The target is a MarR family transcriptional regulator from Actinomycetes.

Target sequence: MDVSASPAAGRDEQAVGQFVESLARLMAEWGFPRMSARVLLTLMSSDEDGLTAADLADRLNVSPPAISGAVRYLVQVGLIERRPVPGSRRDLYRIRDNAWYTSSATVGGVYQALADLSAEGVRALGGSDSPAGARIAEMHDFFNFVQEEIAGILNRWQQTNTSPERSPSRSASTTQNS

Starting minibinder sequence: GLTEEELAKLSFETFQLAVSLAVVGASAAERRGPSASPKIRRNIRMAFRLSRIFRRRARELTREYLRRFYGIQ

In silico complex, binder last:
Amino acid sequence: MDVSASPAAGRDEQAVGQFVESLARLMAEWGFPRMSARVLLTLMSSDEDGLTAADLADRLNVSPPAISGAVRYLVQVGLIERRPVPGSRRDLYRIRDNAWYTSSATVGGVYQALADLSAEGVRALGGSDSPAGARIAEMHDFFNFVQEEIAGILNRWQQTNTSPERSPSRSASTTQNS
Amino acid sequence: GLTEEELAKLSFETFQLAVSLAVVGASAAERRGPSASPKIRRNIRMAFRLSRIFRRRARELTREYLRRFYGIQ
Repeated sequence: MDVSASPAAGRDEQAVGQFVESLARLMAEWGFPRMSARVLLTLMSSDEDGLTAADLADRLNVSPPAISGAVRYLVQVGLIERRPVPGSRRDLYRIRDNAWYTSSATVGGVYQALADLSAEGVRALGGSDSPAGARIAEMHDFFNFVQEEIAGILNRWQQTNTSPERSPSRSASTTQNS
Repeated sequence: GLTEEELAKLSFETFQLAVSLAVVGASAAERRGPSASPKIRRNIRMAFRLSRIFRRRARELTREYLRRFYGIQ
């Protein structure tokens, strides 16, 4: 029976926990550290403007030392930020604004630079008619293909989000990121 | 060797490359369809191939990061 019919919120905490664990497992399969993924997704799933390490340990049912390494990783790679709590030795951890978009733009910019440099290489080799020139031209074509596809994806996403008929999705990224 | 921060960033960047290349390959395959030029089809195949290579490498780098700095196998 539906016992979750609350007039206030309607969060299903069991389902949120299952989401966190399922997506963290998938990210780990792709090489993202599992505990860091669990912490990240717990923060993204929170309606609060940040959580302490103790809050994270409690919600994830792990020891505080397990959280320490995970938050260090996330801070070092730029996905979360550490904020001091006034009058306390504890820090709050929160999602950085635009973290996912900044990372995507960085990847696209790297491929743009690789495409530009390989184009210079083709010219230095006298064009693409020689074996060396042809190899570098193929490399340039690939780098340019990747950066163009990334740019196109971002442009299409932007155009979709500016449509007045499209309602915001509940699965859209956290709107709590100021 | 690499510092903790340098290895963390390398691991994360390699993970991003793997995911980005898979997305690029899938998006291009869907949008271009079977009429894509031979060059475009080759680039799509290369994107998926490199994605798999970087996925494997990201897992290795993360394992090394956890082992070296947190004693986790």

All structures and effects described here come from computational prediction, and real binding may differ.

## Trial 1: R31H+L50Y+A58E

R31H+L50Y+A58E was predicted to weaken binding greatly, so the starting design remained the baseline. Binder R31 had sat near the like-charged target R156, L50 against target F142, and A58 at the edge of target W30 and G31. The variant could not be placed reliably on the target, so no new contacts could explain the loss.

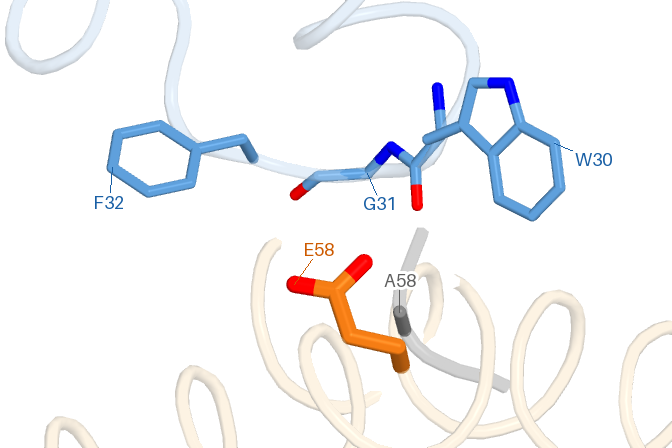
A58E near target W30, G31 and F32, with the old side chain in gray, the new one in orange and target residues in blue. Dashes in these pictures mark polar contacts in a single prediction; the text counts only contacts that most of the models share.

## Trial 2: R59K

R59K left predicted affinity essentially unchanged and was not adopted. On the binder's second helix, arginine had hydrogen-bonded to the backbone of target E29 and rested against E29 and G31. Lysine preserved the positive charge but kept only the G31 contact, suggesting that the hydrogen bond was dispensable.

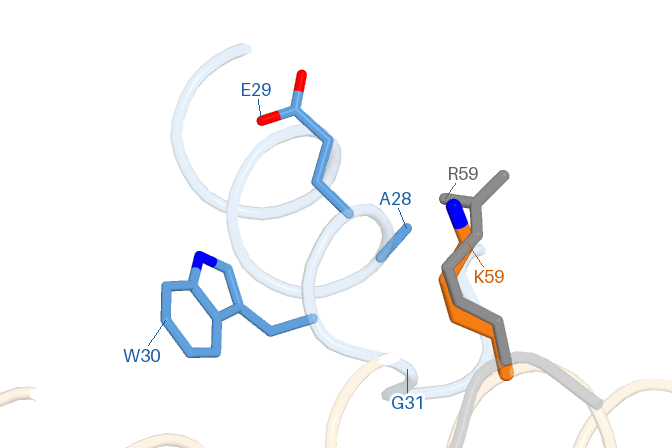
R59K with target A28, E29, W30 and G31.

## Trial 3: S27Y+T62Y+Y70W

With S27Y+T62Y+Y70W, predicted affinity decreased sharply, and the baseline stood. Binder Y27 touched target I153, as serine had. Binder Y62 kept target P33 and reached Y73, but lost threonine's hydrogen bond to the G31 backbone. Binder W70 gave up tyrosine's contact with target G69 and hydrogen bond to R72. The larger rings may have fitted poorly, though none was tested alone.

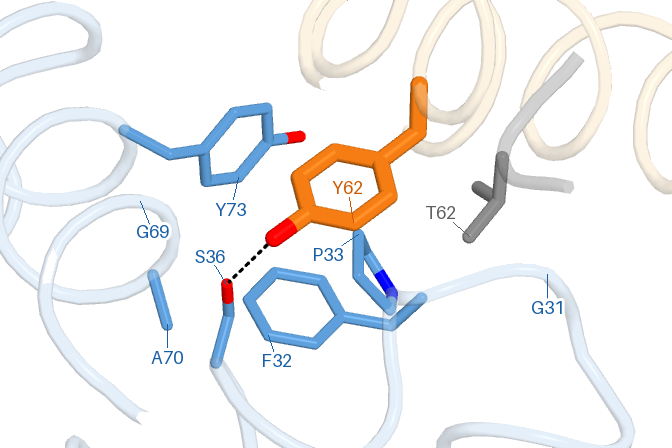
T62Y with target G31, F32, P33 and Y73.

## Trial 4: V23W+N43L

V23W+N43L made little difference to predicted binding and was set aside. On the binder's first helix, tryptophan made fuller contact with target I153 than valine had. On the second, leucine lay against target F142 and F145, like the asparagine before it. Binder R42 lost its salt bridge to target E138, which may have offset any benefit from the added hydrophobic surface.

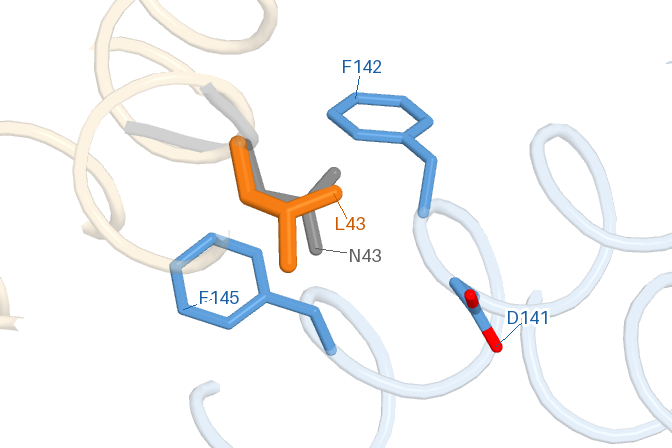
N43L with target D141, F142 and F145.

## Trial 5: F12Y+R32Y+Y70L

F12Y+R32Y+Y70L was predicted to strengthen binding and became the baseline. Binder Y12 occupied the same hydrophobic patch as phenylalanine, formed by target F32, V77 and L79. Binder Y32 lost arginine's salt bridge to target E149, while L70 kept target G69 but not the hydrogen bond to R72.

The new contacts arose elsewhere: binder E4 hydrogen-bonded to target Q76, the binder F69 backbone to target R72, and binder F15 reached target M27. The gain may therefore have come from a small shift in how the binder sat.

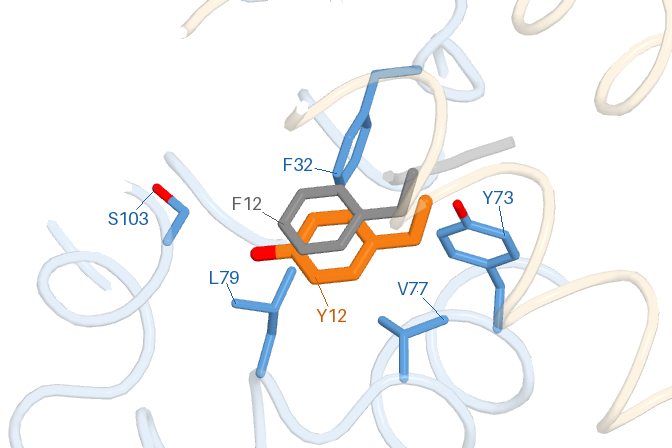
F12Y with target F32, V77, L79 and S103.

## Trial 6: E4Q

Predicted affinity decreased with E4Q, which was discarded. Near the binder's N-terminus, glutamate had lain against target R72 and Q76, forming a salt bridge with the first and a hydrogen bond with the second. Glutamine only grazed Q76, and the binder F69 backbone also lost its hydrogen bond to R72. Because the two side chains are similar in size, the negative charge was probably what mattered.

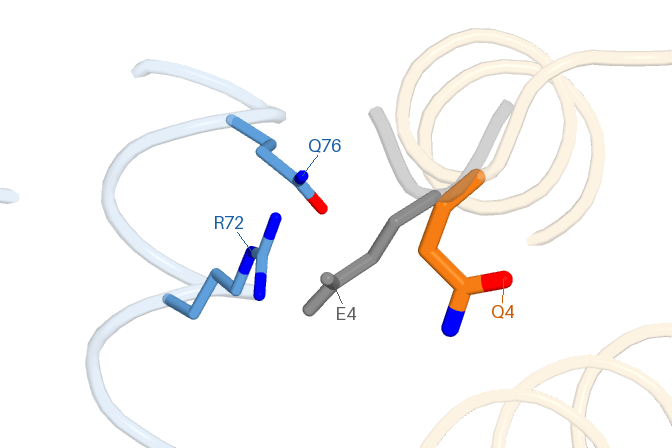
E4Q with target R72 and Q76.

## Trial 7: E13T+N43H

E13T+N43H increased predicted affinity, and both substitutions were carried forward. Binder position 13 had no persistent target contact before or after. At binder position 43, histidine retained target F142 and F145 and added D141. A polar ring plausibly suits a site where aromatic and acidic residues meet, but an indirect effect of E13T could not be excluded.

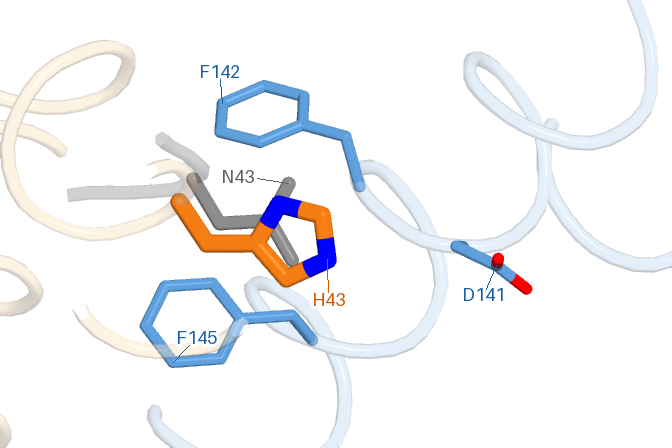
N43H with target D141, F142 and F145.

## Trial 8: A8S+H43R

Predicted binding held about level with A8S+H43R, leaving the baseline in place. Binder S8 kept alanine's contact with target Y73 and added a hydrogen bond to Q76. Binder R43 formed a salt bridge with target D141 and still touched F145, but left F142. Meanwhile, binder R42 lost its salt bridge to target E138, and binder I40 its contact with F145. The gains and losses may have cancelled.

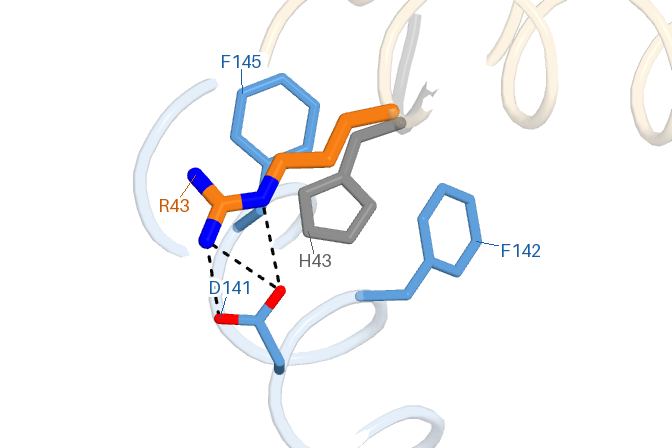
H43R with target D141, F142 and F145.

## Trial 9: F15V

F15V had no appreciable effect on predicted affinity and was not retained. On the binder's first helix, phenylalanine had spanned target M27, W30 and F32, whereas the smaller valine met only G31. The contacts did not explain why so much hydrophobic packing could be given up, but the ring appeared to be optional.

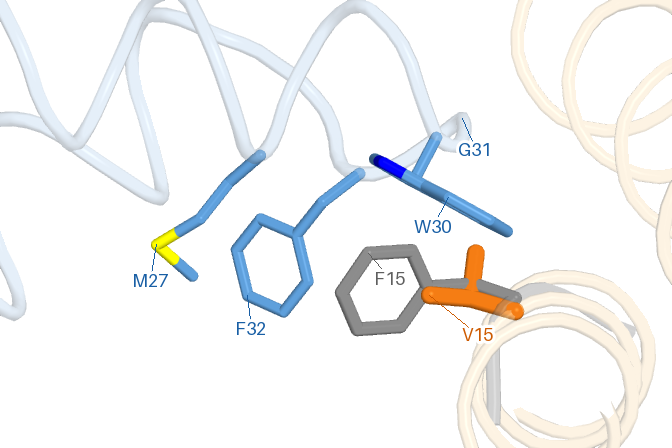
F15V with target M27, W30, G31 and F32.

## Trial 10: Y12F

Y12F was predicted to bind about as well as the baseline, so tyrosine stayed. Either ring at binder position 12 nestled against target F32, V77 and L79. The hydroxyl evidently added little here, which suggests that the gain in trial 5 owed more to R32Y, Y70L or both.

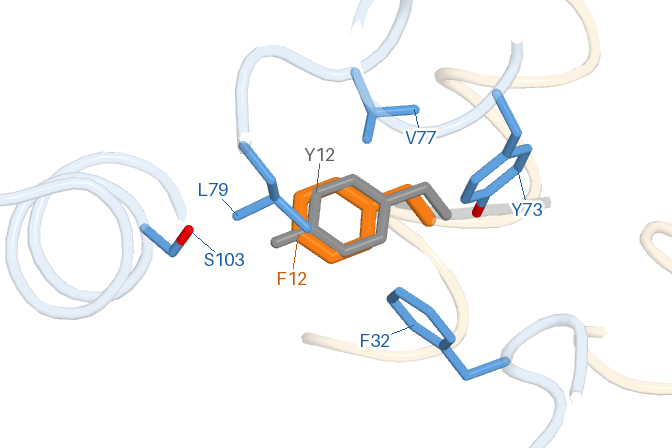
Y12F with target F32, V77, L79 and S103.

## Trial 11: S11I+V24Y+R59T

S11I+V24Y+R59T was predicted to weaken binding and was dropped. Binder I11 pressed more closely against target Y73 than serine had, while the short T59 lost arginine's hydrogen bond to the target E29 backbone. Binder V24 had fitted among target F145, V146, E149 and I150, and tyrosine lost I150.

Nearby, binder S27 came away from target I153, and binder A28 from target F145 and E149. The ring may have pushed this end of the helix outward, outweighing new hydrogen bonds from binder S20 and the L17 backbone to target Y111.

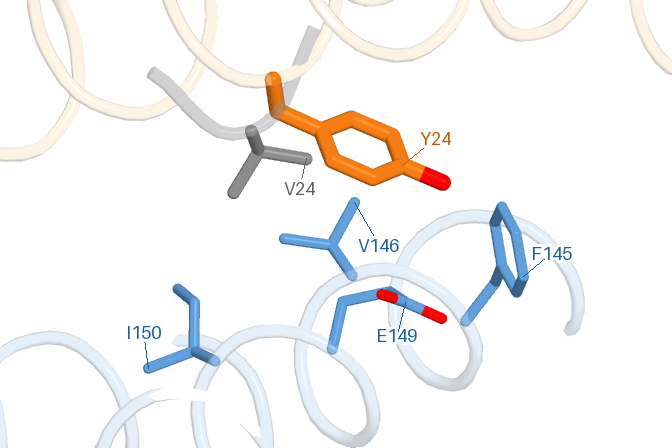
V24Y with target F145, V146, E149 and I150.

## Trial 12: S11R+Y12F+T62N

A large decrease in predicted affinity followed S11R+Y12F+T62N, and the baseline was kept. Binder F12 preserved its hydrophobic contacts and had been neutral alone, pointing to the other substitutions. Binder N62, like threonine, touched target P33 and hydrogen-bonded to the G31 backbone.

Binder R11 moved up against target Y73, while binder Y65 lost that residue and binder E4 lay less closely against target R72. Crowding around Y73 is a possible cause, consistent with isoleucine in trial 11, although T62N could also have contributed.

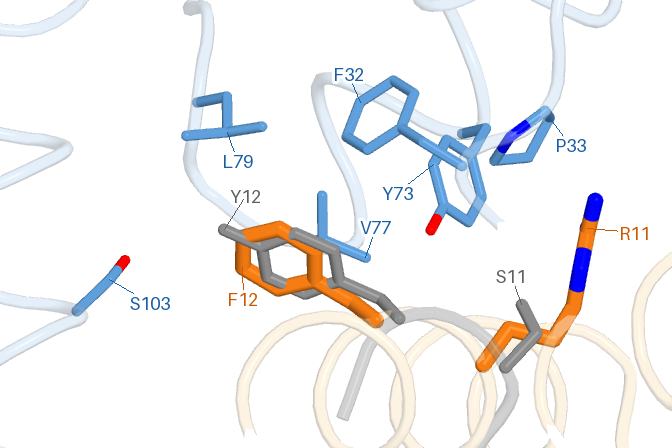
Y12F and S11R with target F32, Y73, V77 and L79.

## Trial 13: I40T

I40T neither strengthened nor weakened predicted binding noticeably, and isoleucine stayed. On the binder's second helix, isoleucine had leaned on target F145, whereas the smaller, more polar threonine made no lasting contact. Binder Y32 gained a hydrogen bond to target E149. Either this compensated, or the isoleucine had contributed little.

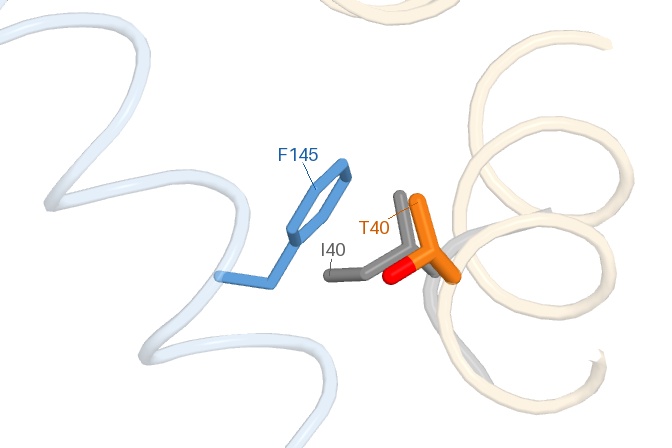
I40T with target F145.

## Trial 14: A8F+V24I

A8F+V24I was predicted to weaken binding severely and was not adopted. Binder F8 extended beyond alanine's partner, target Y73, to Q76, and binder E4 lost its close fit against target R72 and Q76. Binder I24 kept target E149 and I150 but lost F145 and V146, while binder S27 again left target I153. Extra bulk at either site may have unseated the first helix.

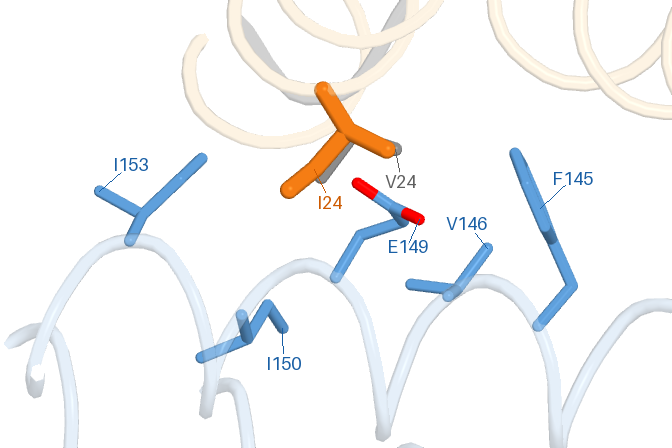
V24I with target F145, V146, E149, I150 and I153.

## Trial 15: A18L+V19Y+S51G

Predicted affinity decreased with A18L+V19Y+S51G, so the baseline remained. Binder L18 and Y19 both touched target W30, as their smaller predecessors had, and binder G51 lost serine's marginal contact with it. Farther along, binder A28 separated from target F145 and E149. Crowding at W30 may have tilted the first helix, or glycine may have destabilized the second.

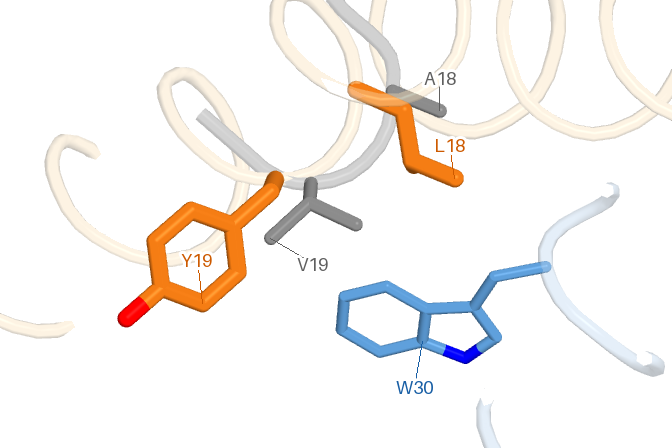
A18L and V19Y with target W30.

## Trial 16: Q16L

Q16L was predicted to strengthen binding and became the baseline. On the binder's first helix, glutamine had hydrogen-bonded to target S103 and touched V107. Leucine gave up that bond and lay against both residues. Around it, binder Y12 reached target S103, binder L17 reached target V110, and binder S20 hydrogen-bonded to target Y111. A nonpolar side chain probably suited this largely hydrophobic surface better, letting the helix settle against it.

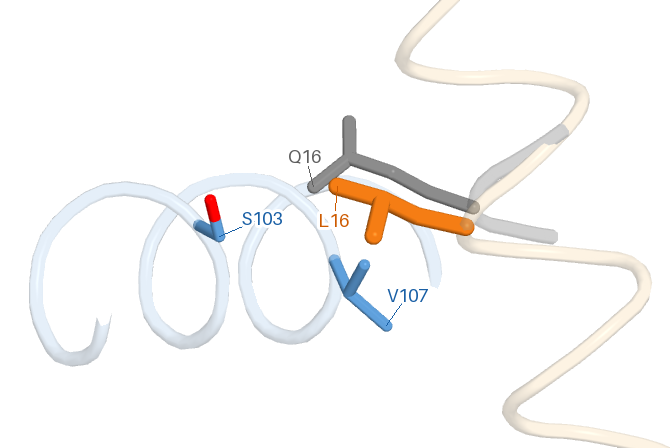
Q16L with target S103 and V107.

## Trial 17: E5Q+L17I+Y65V

E5Q+L17I+Y65V lowered predicted affinity and was discarded. Binder Q5 made fuller contact with target Q76 than glutamate had, and binder V65 still touched target Y73, though with a smaller side chain. Binder L17 had rested on target V110 and Y111, with a backbone hydrogen bond to Y111, whereas isoleucine only skimmed them. Its branching near the backbone may have spoiled the fit, but this substitution was not isolated.

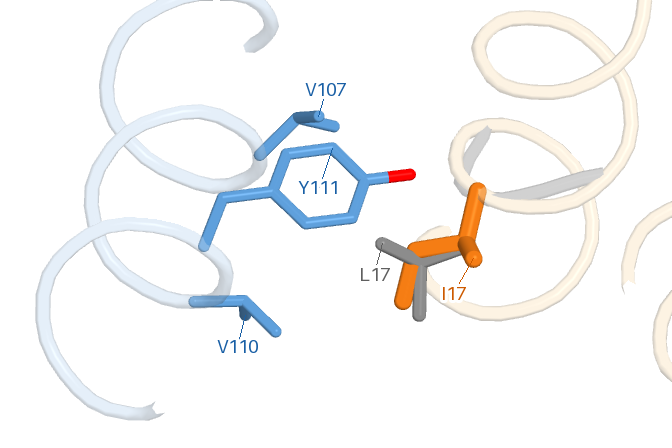
L17I with target V107, V110 and Y111.

## What the predictions favor

The best design was the baseline from trial 16, carrying F12Y+E13T+Q16L+R32Y+N43H+Y70L. It had a confidently modelled interface and a large increase in predicted affinity over the start.

Final sequence: GLTEEELAKLSYTTFLLAVSLAVVGASAAERYGPSASPKIRRHIRMAFRLSRIFRRRARELTREYLRRFLGIQ

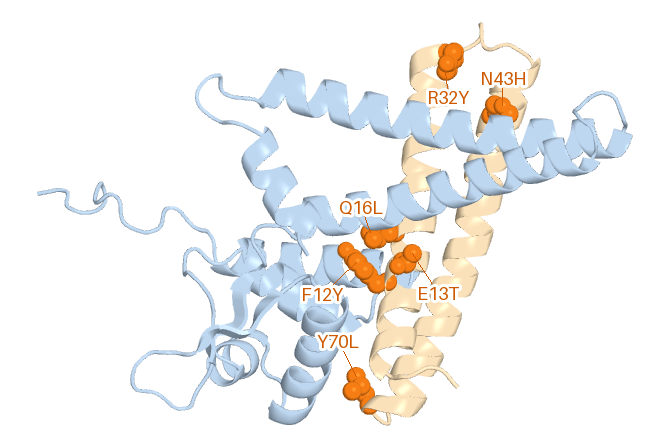
The final complex, with the target in pale blue, the binder in pale orange and side chains that differ from the start as orange spheres.

The clearest preferences, each tested alone, were for an acidic residue at binder position 4, facing target R72 and Q76, and for leucine over glutamine at binder position 16, facing target S103 and V107. Either phenylalanine or tyrosine served at binder position 12, against target F32, V77 and L79.

Combined substitutions gave less certain support for binder L17 against target V110 and Y111, V24 beside target V146 and I150, and H43 against target D141, F142 and F145. They also favored small side chains at binder positions 8 and 11, by target Y73, and 18 and 19, by target W30. Binder T62 is best kept beside the target G31 to P33 loop, while positions 15, 40 and 59 tolerated the single substitutions tried.

Overall, the predictions favor a close hydrophobic fit along the binder's first helix, anchored by the charge of E4. They argue against neutralizing that charge or adding bulk where small residues already meet the target.